# Mutating a minibinder against archease

Our target is a eukaryotic protein archease.

Target sequence: MFIGGDTLEEAFEQVAMSMFGYMTEIDKVDILMSQDIEADGHDMLSLLFHFLDEFLYVFSAEPYFIAKKVKILSFDRENFKIKARGYGEIFDLDKHPQGTEVKAITYSNMQVHENEDKCELFVIIDI

Starting minibinder: GRAVLFAYTSDEEDLDEEELRRKAVDVAVDLARRHPDLAAVSVTIKDTKGPNPKTLTLTVDLASLDVDPSDEEALREAVERARIEYEVR

All the structures and binding outcomes here are computer predictions, not measurements.

## Trial 1: E12Y and A40L

We begin with E12Y and A40L, and the pair comes out behind the starting design in the prediction. The binder's E12, in a loop, forms a salt bridge with target K118, although it also sits near the negative D117. Tyrosine gives up that bridge and finds no steady partner. On the binder's second strand, L40 rests against target Y22 just as alanine does. The lost loop contacts may be the cost, but we can't separate the mutations.

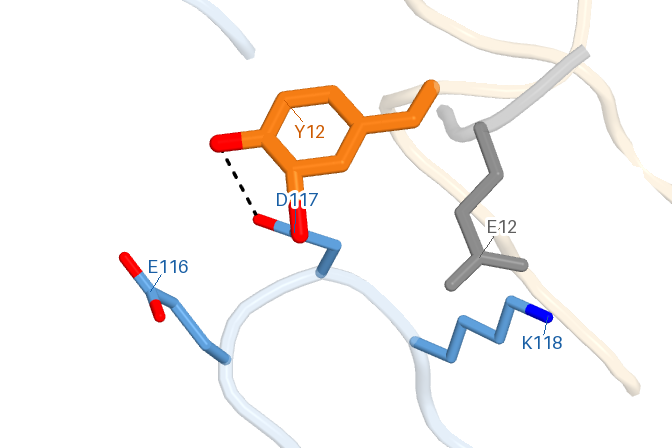
Binder mutation E12Y near target E116, D117 and K118, with the old side chain gray, the new one orange and target residues blue. Throughout, dashed lines are the polar contacts of just the one model drawn; the discussion ignores those that don't recur across predictions.

## Trial 2: E12N and E85T

With E12N and E85T, the modelled interaction gets stronger. Asparagine also gives up the salt bridge to target K118, but it removes a negative charge beside target D117 and hydrogen bonds to that residue. On the binder's fourth strand, E85 only grazes target I26, and threonine has no steady contact. Trading repulsion for a hydrogen bond is a plausible explanation, though neither mutation is tested alone. We carry both forward as our baseline.

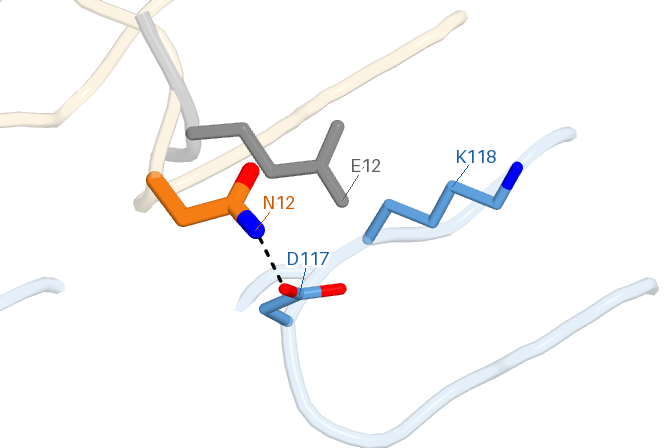
Binder mutation E12N with target D117 and K118.

## Trial 3: T9V

Next is T9V, and predicted binding is stronger. Position 9 is on the binder's first strand, which pairs with a target strand. Threonine hydrogen bonds through its backbone to target C119 and lies against T7 and E10 on the target's helix. Valine keeps all of that and adds target A11. We have swapped a hydroxyl for a methyl at nearly the same size, which probably suits the nonpolar alanine better. V9 joins the baseline.

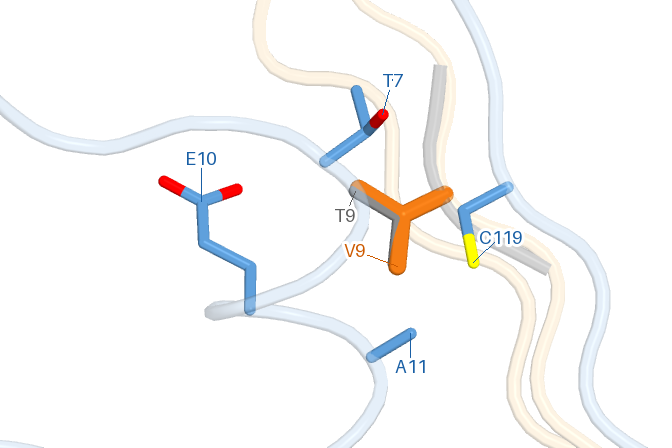
Binder mutation T9V among target T7, E10, A11 and C119.

## Trial 4: F6L and L31F

F6L together with L31F ranks lower than the baseline. The binder's F6 lies across target E120 and F122. Leucine instead faces target V15, S18 and M19 and bonds to the backbone of V123, a job that normally belongs to binder L5. Meanwhile, binder R2 replaces G1 as the backbone partner of target I127. It looks as though the first strand has slipped by one residue, which turns its side chains to the opposite face. Position 31, in the binder's helix, touches target F122 either way, and we can't say which mutation causes the slip.

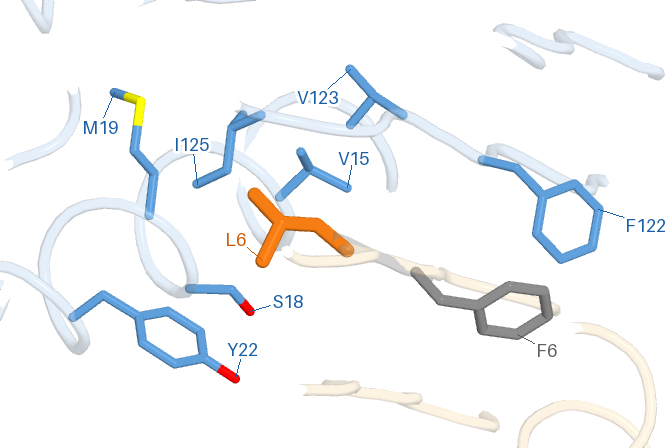
Binder mutation F6L with target V15, S18, M19, Y22, F122, V123 and I125.

## Trial 5: R2L

R2L leaves the prediction about level. Near the start of the binder's first strand, arginine and leucine both lie against target I124. Apparently the carbon portion of either side chain will do, and the charge adds little. The baseline keeps R2.

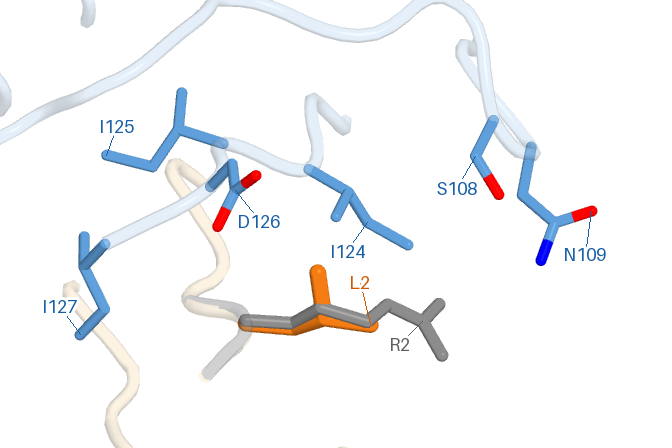
Binder mutation R2L with target S108, N109 and I124 through I127.

## Trial 6: F6L and A40L

Now F6L is paired with A40L, and the modelled interaction gets much weaker. Leucine at position 6 again leaves target E120 and F122, this time for M19 and the backbone of V123. L40 only brushes target Y22, and binder V4 loses its contacts with target Y22 and F122. One reading is that leucine draws position 6 toward the hydrophobic face of the target's helix, although A40L may share the blame.

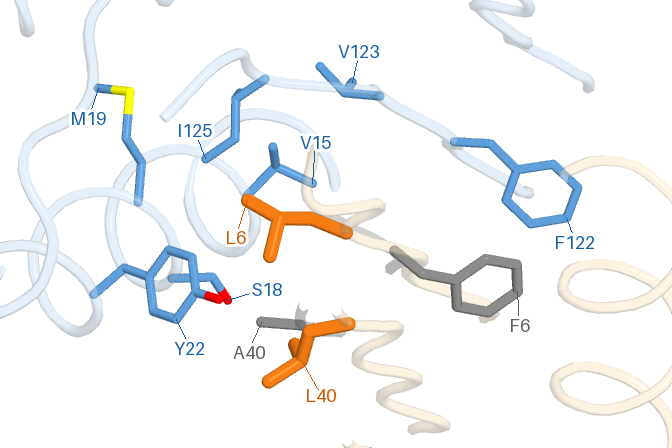
Binder mutations F6L and A40L with target V15, S18, M19, Y22, F122, V123 and I125.

## Trial 7: Y8F and V41A

Predicted binding is weaker with Y8F and V41A. The binder's Y8 rests on target K118. Phenylalanine moves over to target E10, A11 and Q14 and takes the backbone bond to L121, normally made by binder A7, so the strand appears to have slipped again. On the second strand, alanine loses valine's faint touch on target Y22. Either mutation could contribute.

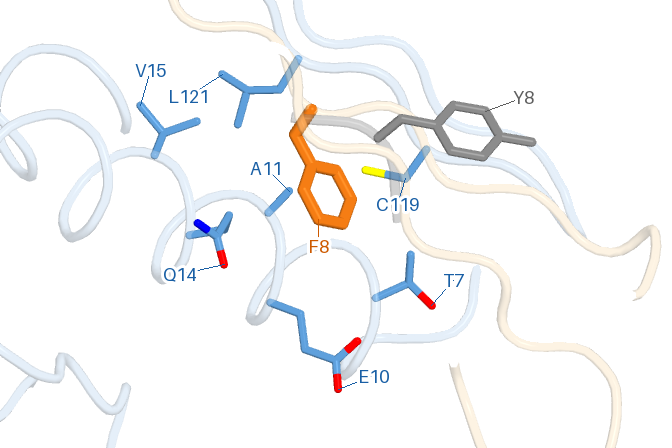
Binder mutation Y8F with target T7, E10, A11, Q14, V15, C119 and L121.

## Trial 8: V4T

V4T, on its own, comes out far behind in the prediction. The binder's V4 leans on target F122 while its backbone hydrogen bonds to target Y22. Threonine leaves F122, packs and hydrogen bonds against Y22, and pairs with the backbone of target I125 as the pose shifts. The shape hardly changes, so the added hydroxyl is the likely trouble. Notice that a new hydrogen bond can come at the price of the surrounding arrangement.

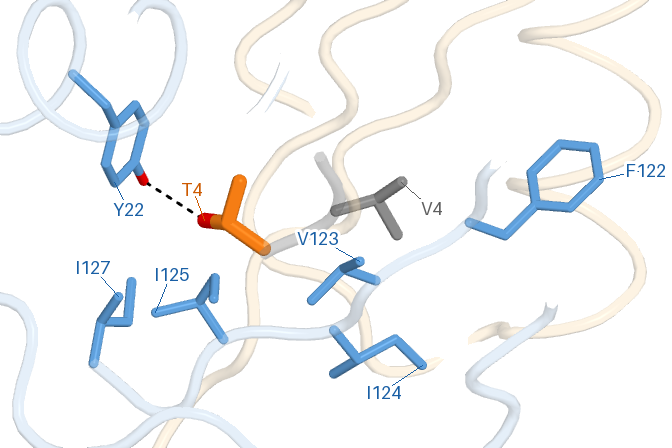
Binder mutation V4T with target Y22, F122 through I125, and I127.

## Trial 9: Y8H

With Y8H, the design ranks lower. Like phenylalanine before it, histidine leaves target K118 for A11 and Q14 and bonds to the backbone of L121 in a shifted pose. Both a nonpolar ring and a smaller polar one have now moved this way. Tyrosine may help hold the strand in register, though its contacts don't tell us why.

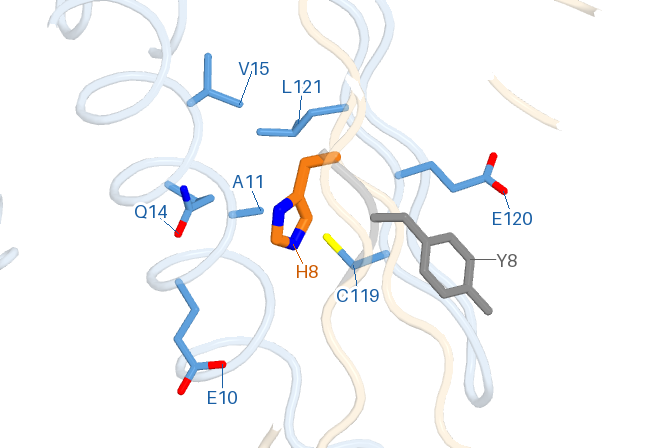
Binder mutation Y8H with target E10, A11, Q14, V15, C119, E120 and L121.

## Trial 10: V4A and S42L

Combining V4A and S42L makes essentially no difference to predicted binding. Alanine still touches target F122, though the backbone bond to Y22 goes. On the binder's second strand, leucine loses serine's backbone bond to target Y22 but packs against both S18 and Y22. Both mutations may be harmless, or a gain may offset a loss. We keep the baseline.

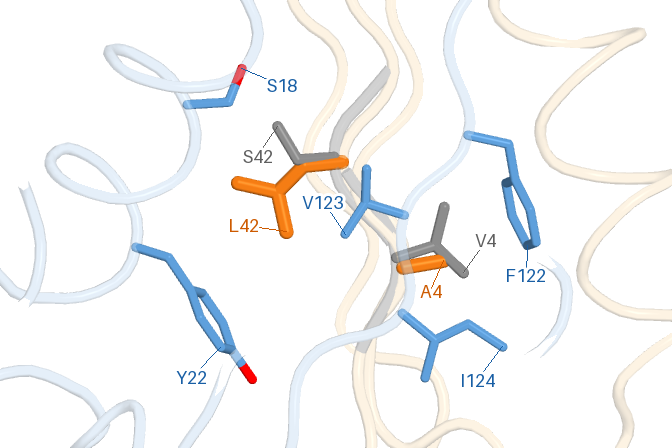
Binder mutations V4A and S42L with target S18, Y22, F122, V123 and I124.

## Trial 11: A3T

The modelled interaction gets weaker with A3T. The binder's A3 tucks its methyl among target Y22, I125 and I127, and its backbone pairs with I125. Threonine gives all of that up and lies against target I124, while binder R2 moves onto I127. This hydrophobic nook may have little tolerance for a branched, polar side chain.

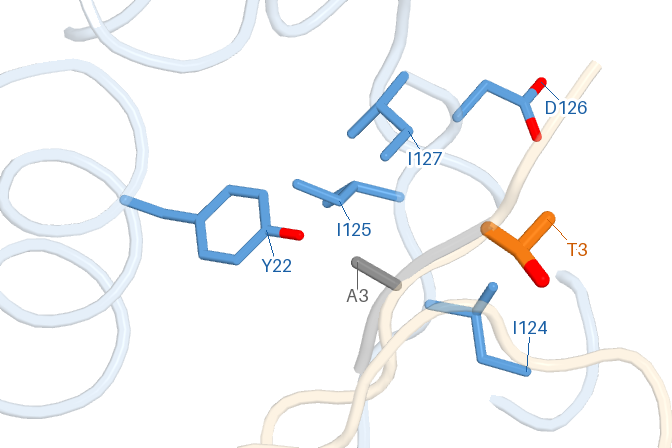
Binder mutation A3T with target Y22 and I124 through I127.

## Trial 12: V4P and V9T

V4P with V9T ranks far lower. The pose shifts, and proline leaves target F122 for the nook formed by Y22, I125 and I127. Threonine at position 9 loses the target's helix and only skims K118, C119 and E120. Proline has no backbone NH and generally fits poorly in a strand, while V9T undoes our earlier gain, so both plausibly contribute.

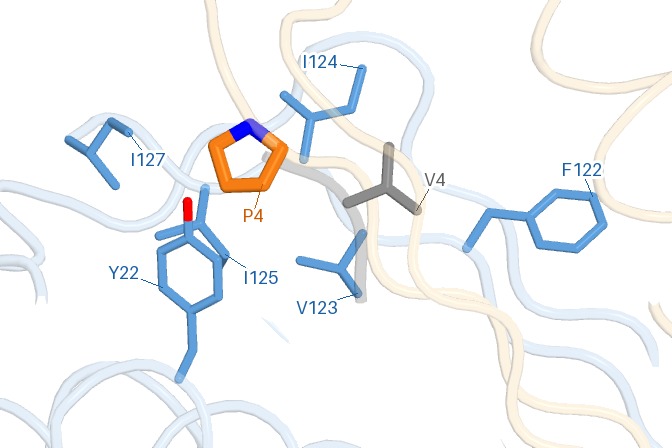
Binder mutation V4P with target Y22, F122 through I125, and I127.

## Trial 13: V9W

For V9W, predicted binding is much weaker. Valine fits against target T7, E10 and A11. Tryptophan ends up on target E120 and F122, without the backbone bond to C119, and the shift reaches all the way to binder G1. Given that valine ranks above threonine here, the site seems to favor nonpolar character only in a compact side chain.

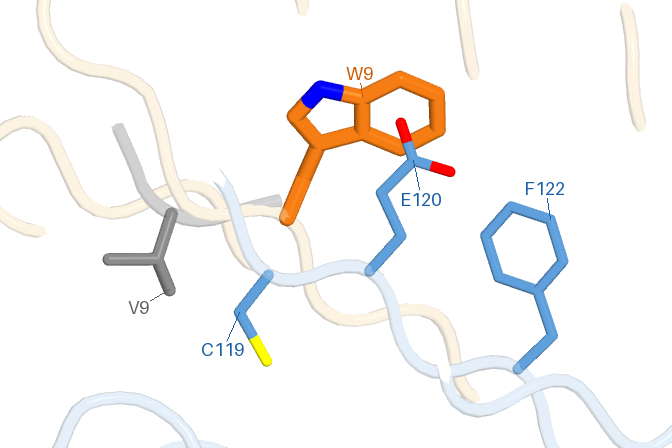
Binder mutation V9W with target C119, E120 and F122, the old binder overlaid on the new pose.

## Trial 14: A7R and N12L

A7R and N12L together fall far behind in the prediction. The binder's A7 points at target A11 and pairs with the backbone of L121. In the shifted pose, arginine instead forms a salt bridge with target E120 and touches F122. In the loop, leucine stays against target D117 but cannot make asparagine's side-chain hydrogen bond. The salt bridge evidently doesn't repay these losses, though we can't divide the cost between the mutations.

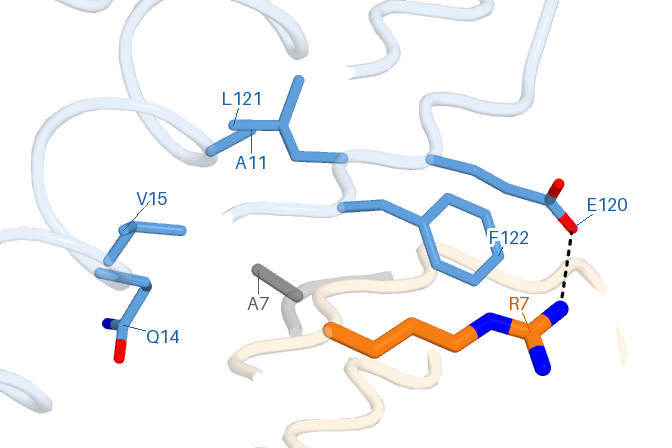
Binder mutation A7R with target A11, Q14, V15, E120, L121 and F122.

## Trial 15: G1F

G1F ranks about even with the baseline. At the tip of the binder's first strand, phenylalanine keeps glycine's backbone bond to target I127 and adds packing against that residue. There seems to be room here, but the extra contact brings no clear predicted benefit, so G1 stays.

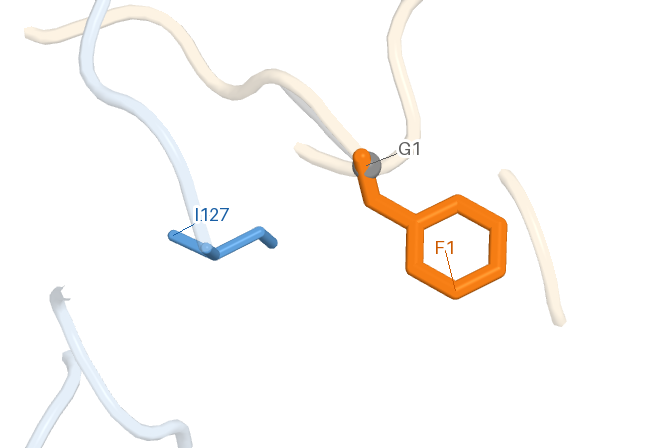
Binder mutation G1F beside target I127.

## Trial 16: A7Y

A7Y makes the modelled interaction weaker. Tyrosine loses alanine's contact with target A11 and its backbone bond to L121. It hydrogen bonds to target E120 and packs against E120 and F122, while binder F6, Y8 and V9 each lose some packing. Arginine goes to the same place, which suggests that the space facing the target's helix is too tight for either.

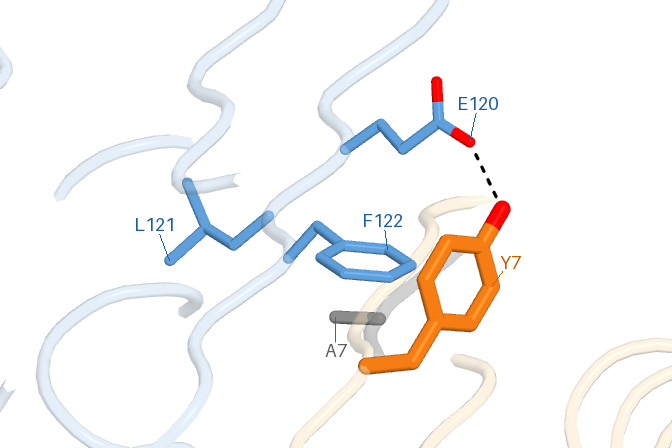
Binder mutation A7Y with target E120, L121 and F122, the old binder overlaid on the new pose.

## Trial 17: A3S

With A3S, the design comes out behind in the prediction. Serine leaves the nook of target Y22, I125 and I127 and hydrogen bonds to target D126 as the pose shifts. Serine is barely larger than alanine, so bulk alone is an unlikely explanation. It shares a hydroxyl with threonine, and that points to polarity as the problem at position 3.

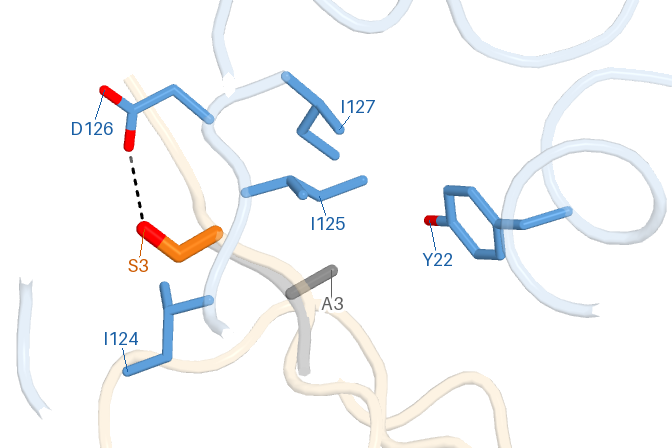
Binder mutation A3S with target Y22 and I124 through I127.

## Trial 18: F6V and V41M

Predicted binding is weaker with F6V and V41M. Valine keeps touching target F122 but loses phenylalanine's contact with E120. On the second strand, M41 makes a backbone bond to target Y22, which V41 only grazes, and binder S42 gains a hydrogen bond to target S18. Losing the broad aromatic surface may outweigh those gains, but the mutations aren't tested apart.

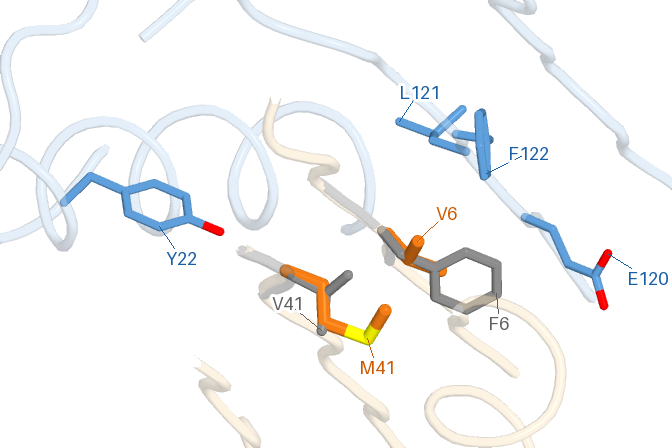
Binder mutations F6V and V41M with target Y22, E120, L121 and F122.

## The resulting design

The best design overall is the baseline from trial 3, carrying T9V, E12N and E85T. It ranks higher than the start, and its interface is predicted with confidence.

Final sequence: GRAVLFAYVSDNEDLDEEELRRKAVDVAVDLARRHPDLAAVSVTIKDTKGPNPKTLTLTVDLASLDVDPSDEEALREAVERARITYEVR

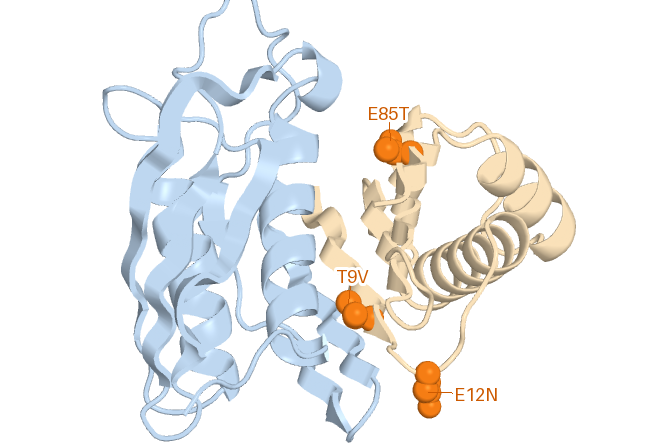
The whole final complex, with the target pale blue, the binder pale orange and the side chains that differ from the start as orange spheres.

## What this target wants from a binder

The predictions favor a binder strand that stays in register with the target's, with binder positions 1, 3, 5, 7 and 9 making backbone bonds to target I127, I125, V123, L121 and C119. On the side facing the target's helix, they favor compact nonpolar residues: alanine at 3 and 7, and valine at 9. Binder L5, which we never mutate, sits between them against target V15, S18, M19, Y22 and I125.

On the other face, the favored pattern is a small nonpolar residue at binder position 4 and phenylalanine at 6, both against target F122, with tyrosine at 8 against target K118. The evidence for F6 comes only from paired mutations. So does the case for N12, a neutral hydrogen-bonding partner for target D117. The binder's second strand adds contacts with the target's helix through A40, S42, T44 and K46, while positions 1 and 2 appear more forgiving.

The things to avoid, by these predictions, are hydroxyls at binder positions 3 and 4, large side chains at 7 and 9, and probably proline within the strand. Above all, be wary of a new contact that comes at the expense of the strand's pairing, because every design here with a shifted pose ranks lower.